# Side-chain changes in a nanobody against an ABM domain-containing protein

The target is an ABM domain-containing protein.

Target sequence: MTAVQFVLIIHDVADYDAWKAVFDDAASLRRDAGELSYQVLCDDTDPNRVVHFSQWRSLAEARNFFESERLVEIRAHAGVESPAFLYLNQRASGDLRRSPTSLGVGAGRKQCAVEPGG

Starting nanobody, numbered sequentially along the chain: EVQLVESGGGLVQPGRSLTLSCAASGFSIRFTLMGWYRQAPGKQRELVAAIVASYTKYADSVKGRFTISRDNAKNSIYLQMNSLRPEDTALYYCARILYEGKRVEVAVWGQGTQVTVSS

Here is the predicted structure of the unmutated complex.
């Protein structure tokens, strides 16, 4: 019974390469805590505004991991500023690309649209 | 209590090698930005090398000659200094480094260990 659940973290980092090295070294800690997969994204106008978007076994496990005293301390020492966390349930997904040799299908499923406040 | 204790300094001839050690206590160096700084007579303290996880950074003046490393099991960092020159003469400090925004600040200094390179 697997809900598809995600965490989105937006934070500024002082040095991407230093941050990424710590992020990679901690991969086994995240896996053992319940992270299944991830993407690391950057704002197109600020490469130090980094997004960690990840799929988790459960949001309860994700909260326990990211809100632990240990991880709060690590972020503070690594120079992570103003982190923002969203704990998310997937409501829909789709693929709108056309297939070169088959029908372009990605429609017919619900999509969750998140509208940012302006 | 958080402490950094350097060792391994001494007097060496130009072209020789020396290894500095820094033992940390009171915190884990894993995921911590650590570094070596040096202060030559009459000069400001400068960053020599820094390390966190697999990431390393070196001052241009030592690149290719010095290697920083860490051993998490011993909670220690090291500086291998090869091809030493008289201008490497300085008091060398182990440091725990924090980022404050884009800037680095030293949160903890060691006591320093003297390296003297002279013929």
């Amino acid at each position: 019974m697997t809900a598809v659940q995600f965490v989105l973290i937006i934070h500024d980092v002082a040095d991407y390469d230093a941050w990424k090295a710590v992020f990679d070294d901690a991969a086994s800690l995240r896996r053992d805590a319940g992270e299944l997969s991830y993407q690391v994204l950057c704002d197109d106008t600020d490469p130090n505004r980094v997004v960690h978007f990840s799929q988790w076994r459960s949001l309860a496990e994700a909260r326990n991991f990211f809100e632990s005293e240990r991880l709060v301390e690590i972020r503070a020492h690594a120079g992570v500023e103003s982190p923002a966390f969203l704990y998310l349930n997937q409501r829909a997904s789709g693929d709108l690309r056309r297939s070169p040799t088959s029908l372009g299908v990605g429609a017919g499923r619900k999509q969750c649209a998140v509208e940012p406040g302006g | 209590e958080v402490q950094l204790v350097e060792s391994g300094g001494g007097l060496v001839q130009p072209g020789r090698s020396l290894t500095l050690s820094c033992a940390a206590s009171g915190f884990s160096i894993r995921f911590t930005l650590m570094g070596w700084y040096r202060q030559a007579p009459g000069k400001q303290r400068e960053l020599v090398a820094a390390i966190v996880a697999s990431y390393t950074k070196y001052a241009d003046s030592v690149k290719g000659r010095f290697t920083i490393s860490r051993d998490n099991a011993k909670n220690s960092i090291y500086l291998q200094m090869n091809s030493l020159r008289p201008e490497d003469t300085a008091l060398y400090y182990c440091a725990r480094i924090l980022y404050e925004g884009k800037r680095v600040e030293v949160a903890v200094w060691g006591q320093g260990t003297q390296v003297t390179v002279s013929s």

All structures and outcomes here are computed rather than measured, with each change judged by how favorable its predicted interface looks.

## Trial 1: E100N

With E100N in CDR3, the nanobody is predicted to bind worse than the starting design, which remains the baseline. Glu100 has no stable partner, and the neutral asparagine only grazes the target's Gly79 and Glu81. Elsewhere, binder Lys102 gains a salt bridge to target Asp46, while binder Arg30 loses its hydrogen bond to the backbone of target Asp25. That loss may outweigh the gain.

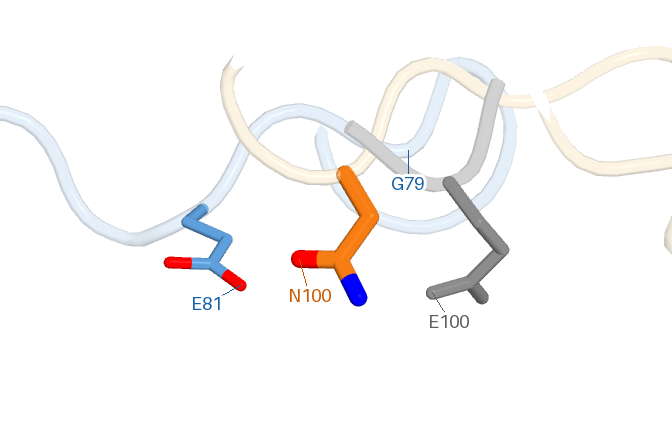
E100N near target Gly79 and Glu81, with the old side chain in gray, the new one in orange and target residues in blue. Only one of the repeated predictions is pictured each time, with dashes for its possible hydrogen bonds; only those that persist from model to model count as bonds in the text.

## Trial 2: S54G

S54G removes a CDR2 side chain, and the modelled interface deteriorates. Serine and glycine both just brush the target's Ala21, so the contacts offer no explanation. Glycine may make the loop more flexible and costlier to hold in place.

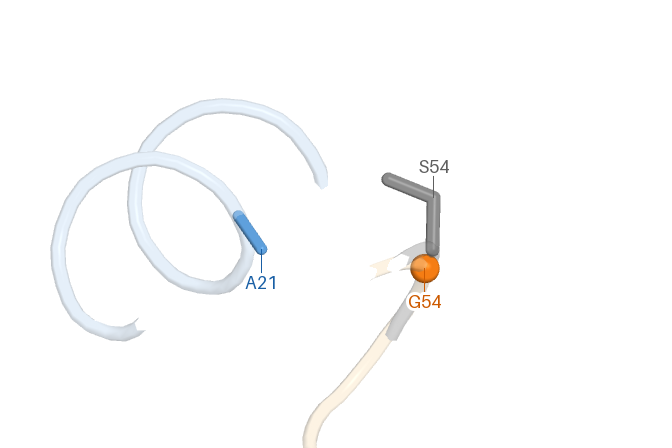
S54G beside target Ala21.

## Trial 3: F31Y/Y99R

The pair F31Y/Y99R is predicted to bind worse. In CDR1, Phe31 rests against the target's helical residues Val22, Asp25, Ala26, Leu29 and Ile74. Tyrosine adds a hydrogen bond to the Asp25 backbone but gives up Val22.

In CDR3, Tyr99 covers target Ala14, Asp15, Ala78 and Gly79, of which arginine keeps only Ala14 and Gly79. Both changes add polarity against largely nonpolar surfaces, and either could be responsible.

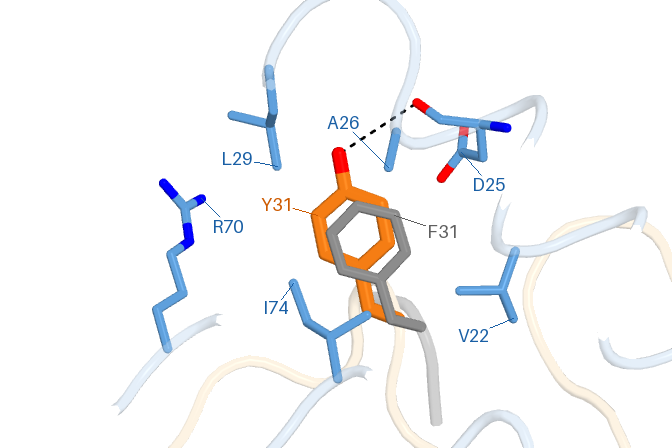
F31Y among target Val22, Asp25, Ala26, Leu29, Arg70 and Ile74.

## Trial 4: S28Y/Y55P

Under S28Y/Y55P, the modelled interface deteriorates sharply. The variant cannot be placed reliably on the target, so its contacts are unknown. In the baseline, Ser28 of CDR1 has no lasting contact, while Tyr55 of CDR2 hydrogen-bonds to target Asp15 and lies against Asp17 and Ala18. Proline could distort CDR2 by restricting its backbone, though the bulky Tyr28 may also contribute.

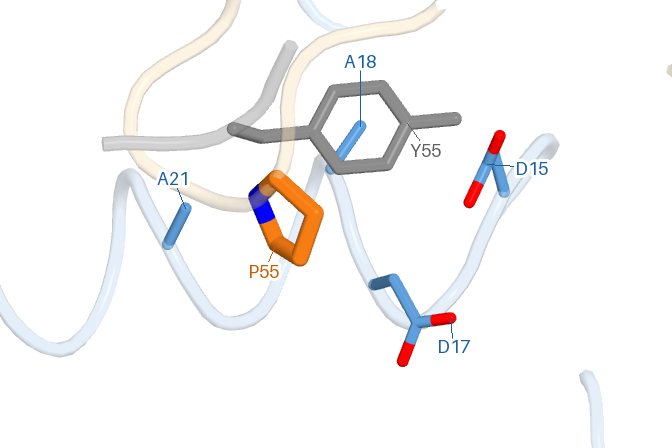
Y55P laid onto the earlier design's pose, with target Asp15, Asp17, Ala18 and Ala21.

## Trial 5: R96L

R96L, in CDR3, is predicted to bind better and becomes the baseline. Arg96 only skims the target's Glu73 and His77, whereas leucine settles against His77. A compact hydrophobic side chain probably suits the histidine ring more than a long, charged one does. The improvement comes even though binder Phe31 loses contact with target Val22.

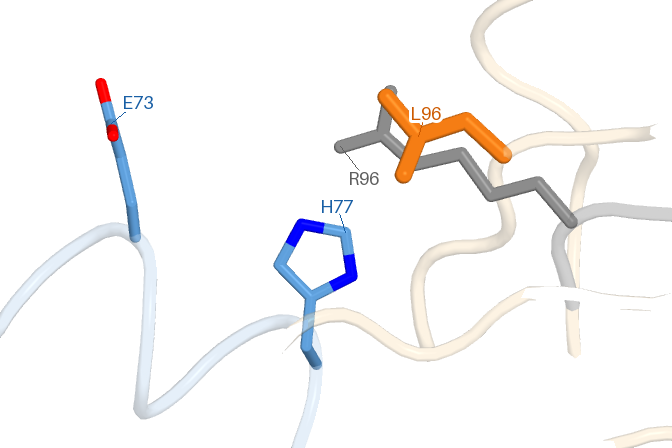
R96L next to target Glu73 and His77.

## Trial 6: T32N/I97L

Adding T32N/I97L makes predicted binding worse. Thr32 in CDR1 leans on target His77, and asparagine keeps that contact while adding a hydrogen bond. In CDR3, however, Leu97 loses the backbone hydrogen bond that Ile97 makes to the same histidine.

The binder also loses Leu33's backbone hydrogen bond to His77, Leu96's packing against it, and Tyr99's backbone hydrogen bond to target Ala76. In return, binder Phe31 regains target Val22, and binder Arg70 forms a salt bridge with target Asp25. The disturbed network around His77 seems to matter more, but neither change can be singled out.

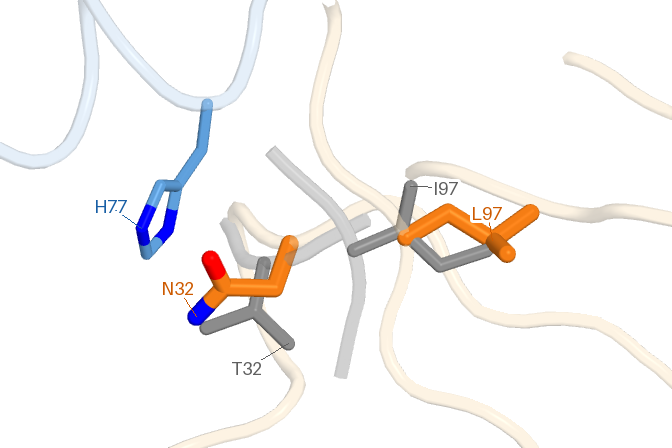
T32N and I97L with target His77.

## Trial 7: L33F

The CDR1 change L33F is predicted to bind much worse, leaving no dependable model of the complex. Leu33 hydrogen-bonds to target His77 through its backbone. Phenylalanine has the same backbone atoms, so a plausible cause is that its larger ring cannot fit without displacing them.

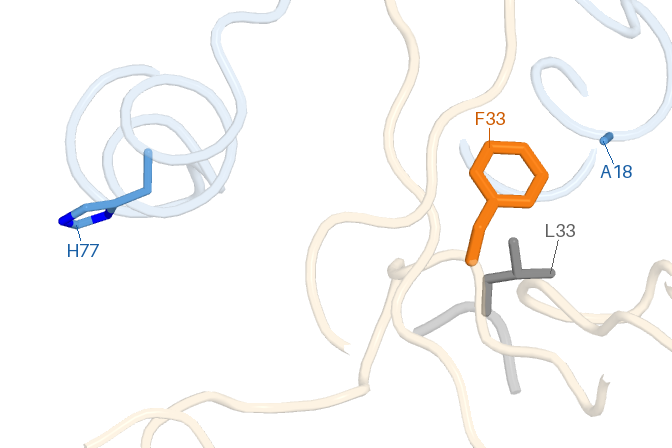
L33F with target Ala18 and His77.

## Trial 8: A53S

With A53S in CDR2, the modelled interface improves, and the change joins R96L in the baseline. Ala53 nestles against Ala21, Val22 and Asp25 on a target helix. Serine preserves all of this and adds a hydrogen bond to Asp25. Its hydroxyl appears small enough to reach a polar partner without upsetting the fit.

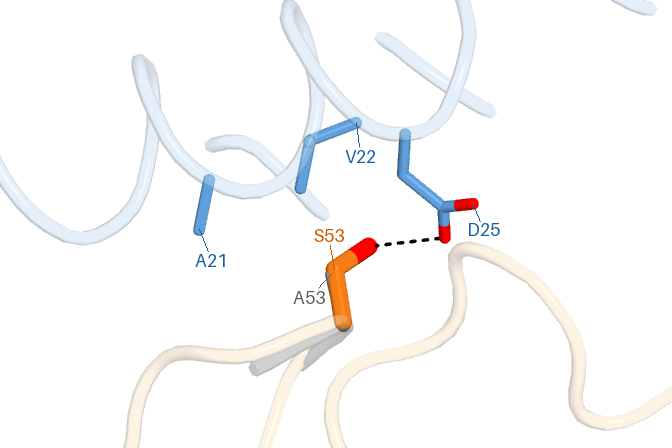
A53S against target Ala21, Val22 and Asp25.

## Trial 9: A107L

A107L leaves predicted binding about the same, so the baseline stands. Neither alanine nor leucine at this CDR3 position makes a consistent contact with the target. Binder Tyr55 picks up packing against target Asp15, to no evident benefit.

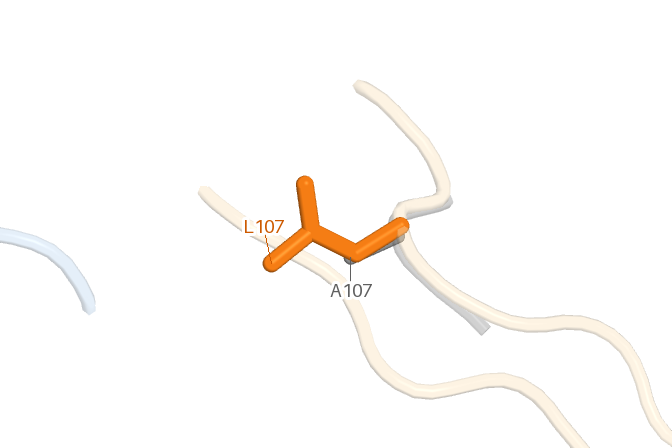
A107L, with no target residue close enough to draw.

## Trial 10: S54M

The modelled interface deteriorates with S54M. Despite its length, methionine makes only the same glancing contact with target Ala21 as serine, so the contacts again leave the result unexplained. Since glycine also does worse, the small polar serine may help maintain the shape of CDR2.

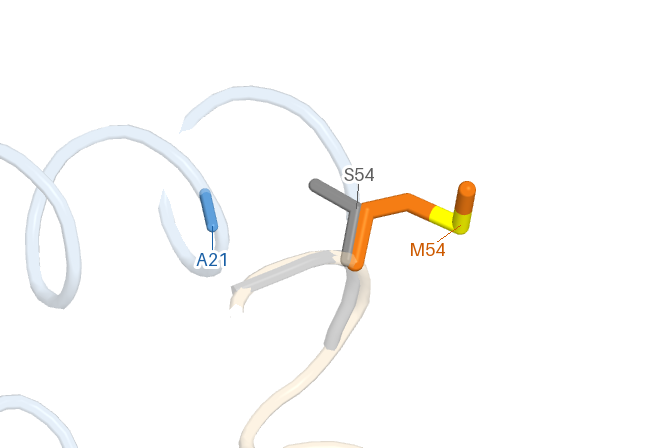
S54M beside target Ala21.

## Trial 11: Y55S/E105R

Y55S/E105R is predicted to bind about as well as the baseline and is not kept. Ser55 still touches target Ala18, but lacks tyrosine's hydrogen bond to Asp15 and its contact with Asp17. Binder Lys57 now forms a salt bridge with Asp15, which may compensate. Position 105 in CDR3 has no steady partner on the target with either charge.

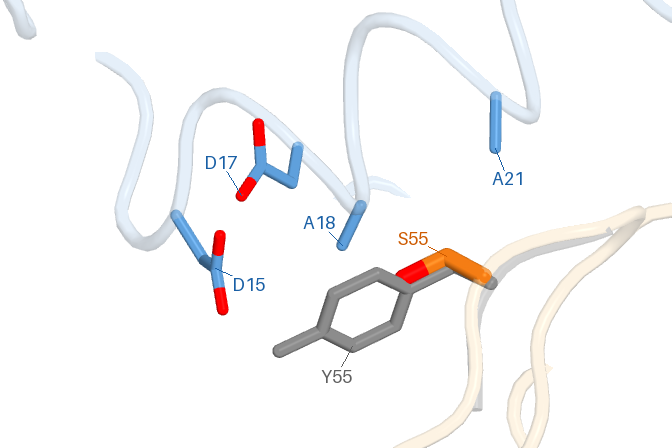
Y55S with target Asp15, Asp17, Ala18 and Ala21.

## Trial 12: V104I

After V104I, the modelled interface is essentially unchanged, and the baseline keeps valine. Neither side chain at this CDR3 position engages the target, so isoleucine's extra carbon presumably has nothing there to pack against.

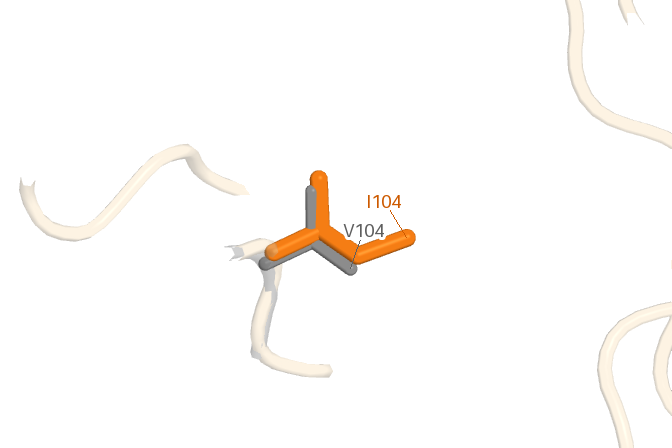
V104I, with no target residue near enough to show.

## Trial 13: T32A/V52W

Combining T32A/V52W makes predicted binding far worse, and no trustworthy bound arrangement emerges. In the baseline, Thr32 contacts target His77, and Val52 of CDR2 fits against target Ala18 and Val22. Alanine may remove useful packing, tryptophan may be too large to sit against the helix, or both may apply.

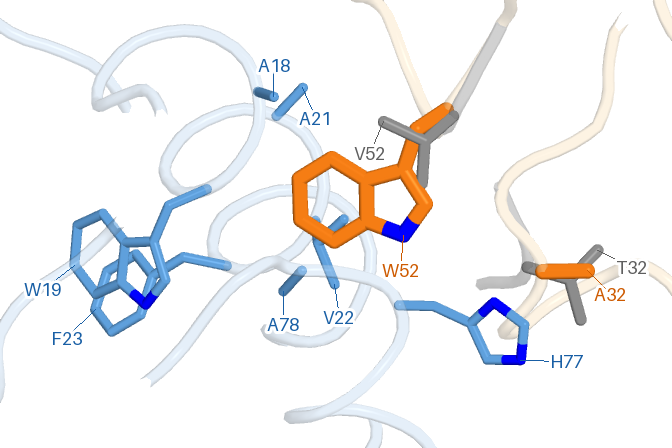
T32A and V52W laid onto the earlier design's pose, with target residues including Ala18, Val22 and His77.

## Trial 14: I97M/A107L

The CDR3 pair I97M/A107L is predicted to bind better, and both changes enter the baseline. Met97 keeps isoleucine's backbone hydrogen bond to target His77, Leu107 finds no regular partner, and binder Leu98 loses its packing against His77. These contacts do not account for the gain.

A107L alone is neutral in trial 9, which points to Met97 or to the combination. An unbranched, flexible methionine might let the loop settle more comfortably.

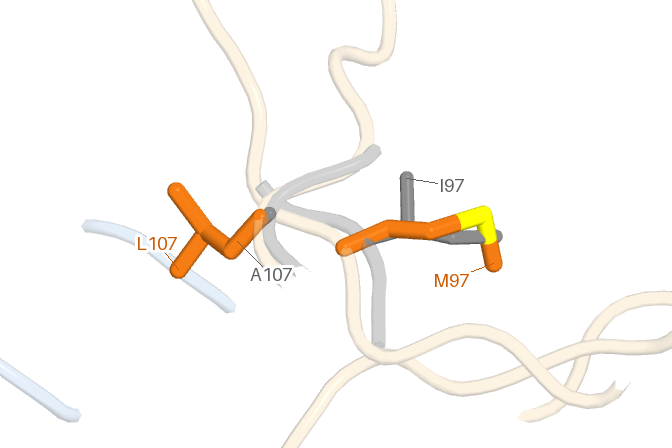
I97M and A107L, with no target residue within drawing range.

## Trial 15: S53A/Y99R

With S53A/Y99R, the modelled interface deteriorates greatly. Returning to Ala53 preserves its packing but removes the hydrogen bond to target Asp25. Arg99 retains target Ala14 and Gly79 but loses tyrosine's contacts with His77 and Ala78, along with the backbone-to-backbone hydrogen bond to Ala76.

Binder Arg70 gains a salt bridge to Asp25 and binder Leu98 returns to His77, without rescuing the design. Trial 8 suggests that losing the serine explains part of the decline, and Y99R, also present in trial 3, probably adds to it.

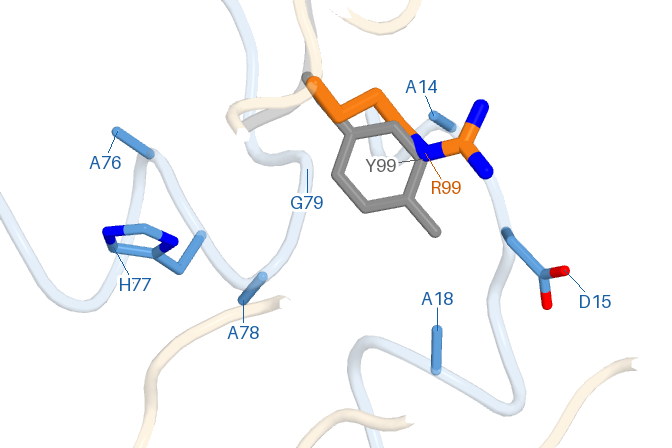
Y99R with target Ala14, Asp15, Ala18 and Ala76 through Gly79.

## Trial 16: S53Y

S53Y is predicted to bind much worse, and the nanobody's placement becomes uncertain. Ser53 sits close against target Ala21, Val22 and Asp25. Alanine and serine both fit there, so tyrosine's ring probably crowds the helix, and its hydroxyl would lie too far out to replace serine's bond to Asp25.

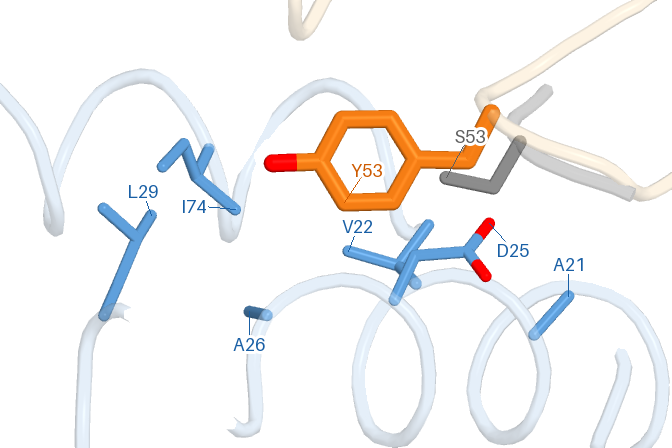
S53Y with target Ala21, Val22, Asp25, Ala26, Leu29 and Ile74.

## Trial 17: Y55S

On its own, Y55S makes little difference to predicted binding, and the baseline retains tyrosine. Tyr55 hydrogen-bonds to target Asp15 and lies across Asp15, Asp17 and Ala18, while serine reaches only Ala18. As in trial 11, binder Lys57 forms a salt bridge with Asp15, so this apparent compensation does not require E105R.

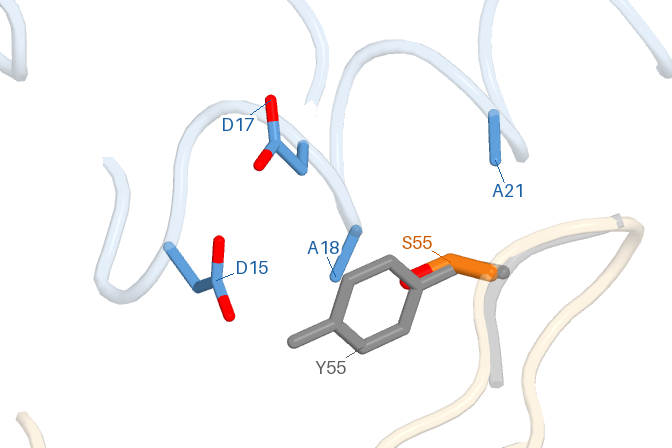
Y55S near target Asp15, Asp17, Ala18 and Ala21.

## The final design

The best design of the series is that of trial 14. It carries A53S/R96L/I97M/A107L and is predicted to bind far better than the start, with a confidently modelled interface.

Final sequence: EVQLVESGGGLVQPGRSLTLSCAASGFSIRFTLMGWYRQAPGKQRELVAAIVSSYTKYADSVKGRFTISRDNAKNSIYLQMNSLRPEDTALYYCALMLYEGKRVEVLVWGQGTQVTVSS

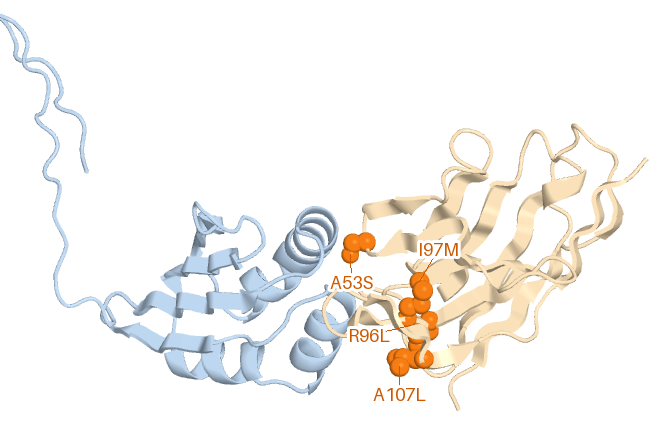
The whole final complex, with the target in pale blue, the binder in pale orange and side chains that differ from the start as orange spheres.

## What this target wants from a binder

The predictions favor a binder that holds two helical patches, around target Asp25 and His77. At the first, binder Arg30 supplies a positive charge and a hydrogen bond for Asp25, and Ser53 adds a small hydrogen-bond donor. The binder's Phe31 and Val52 cover the nonpolar surface alongside.

At target His77, the favored design uses packing from Thr32, Leu33 and a hydrophobic Leu96, plus backbone hydrogen bonds from Leu33 and Met97. The methionine is favored in the company of Leu107. Binder Leu98 rests on target Ala76, while the aromatic Tyr99 bonds to that residue backbone to backbone and covers the neighboring surface.

Binder position 55 accepts tyrosine or serine, and the changes tried at 104 and 105 appear neutral. Position 54 does best as serine despite its faint contact.

The predictions argue against large rings at binder positions 33 and 53, arginine at 96 and asparagine at 100. Tryptophan at 52, proline at 55 and arginine at 99 are also suspect, though each is tested only alongside another change. An added hydrogen bond looks most useful when the surrounding contacts stay intact.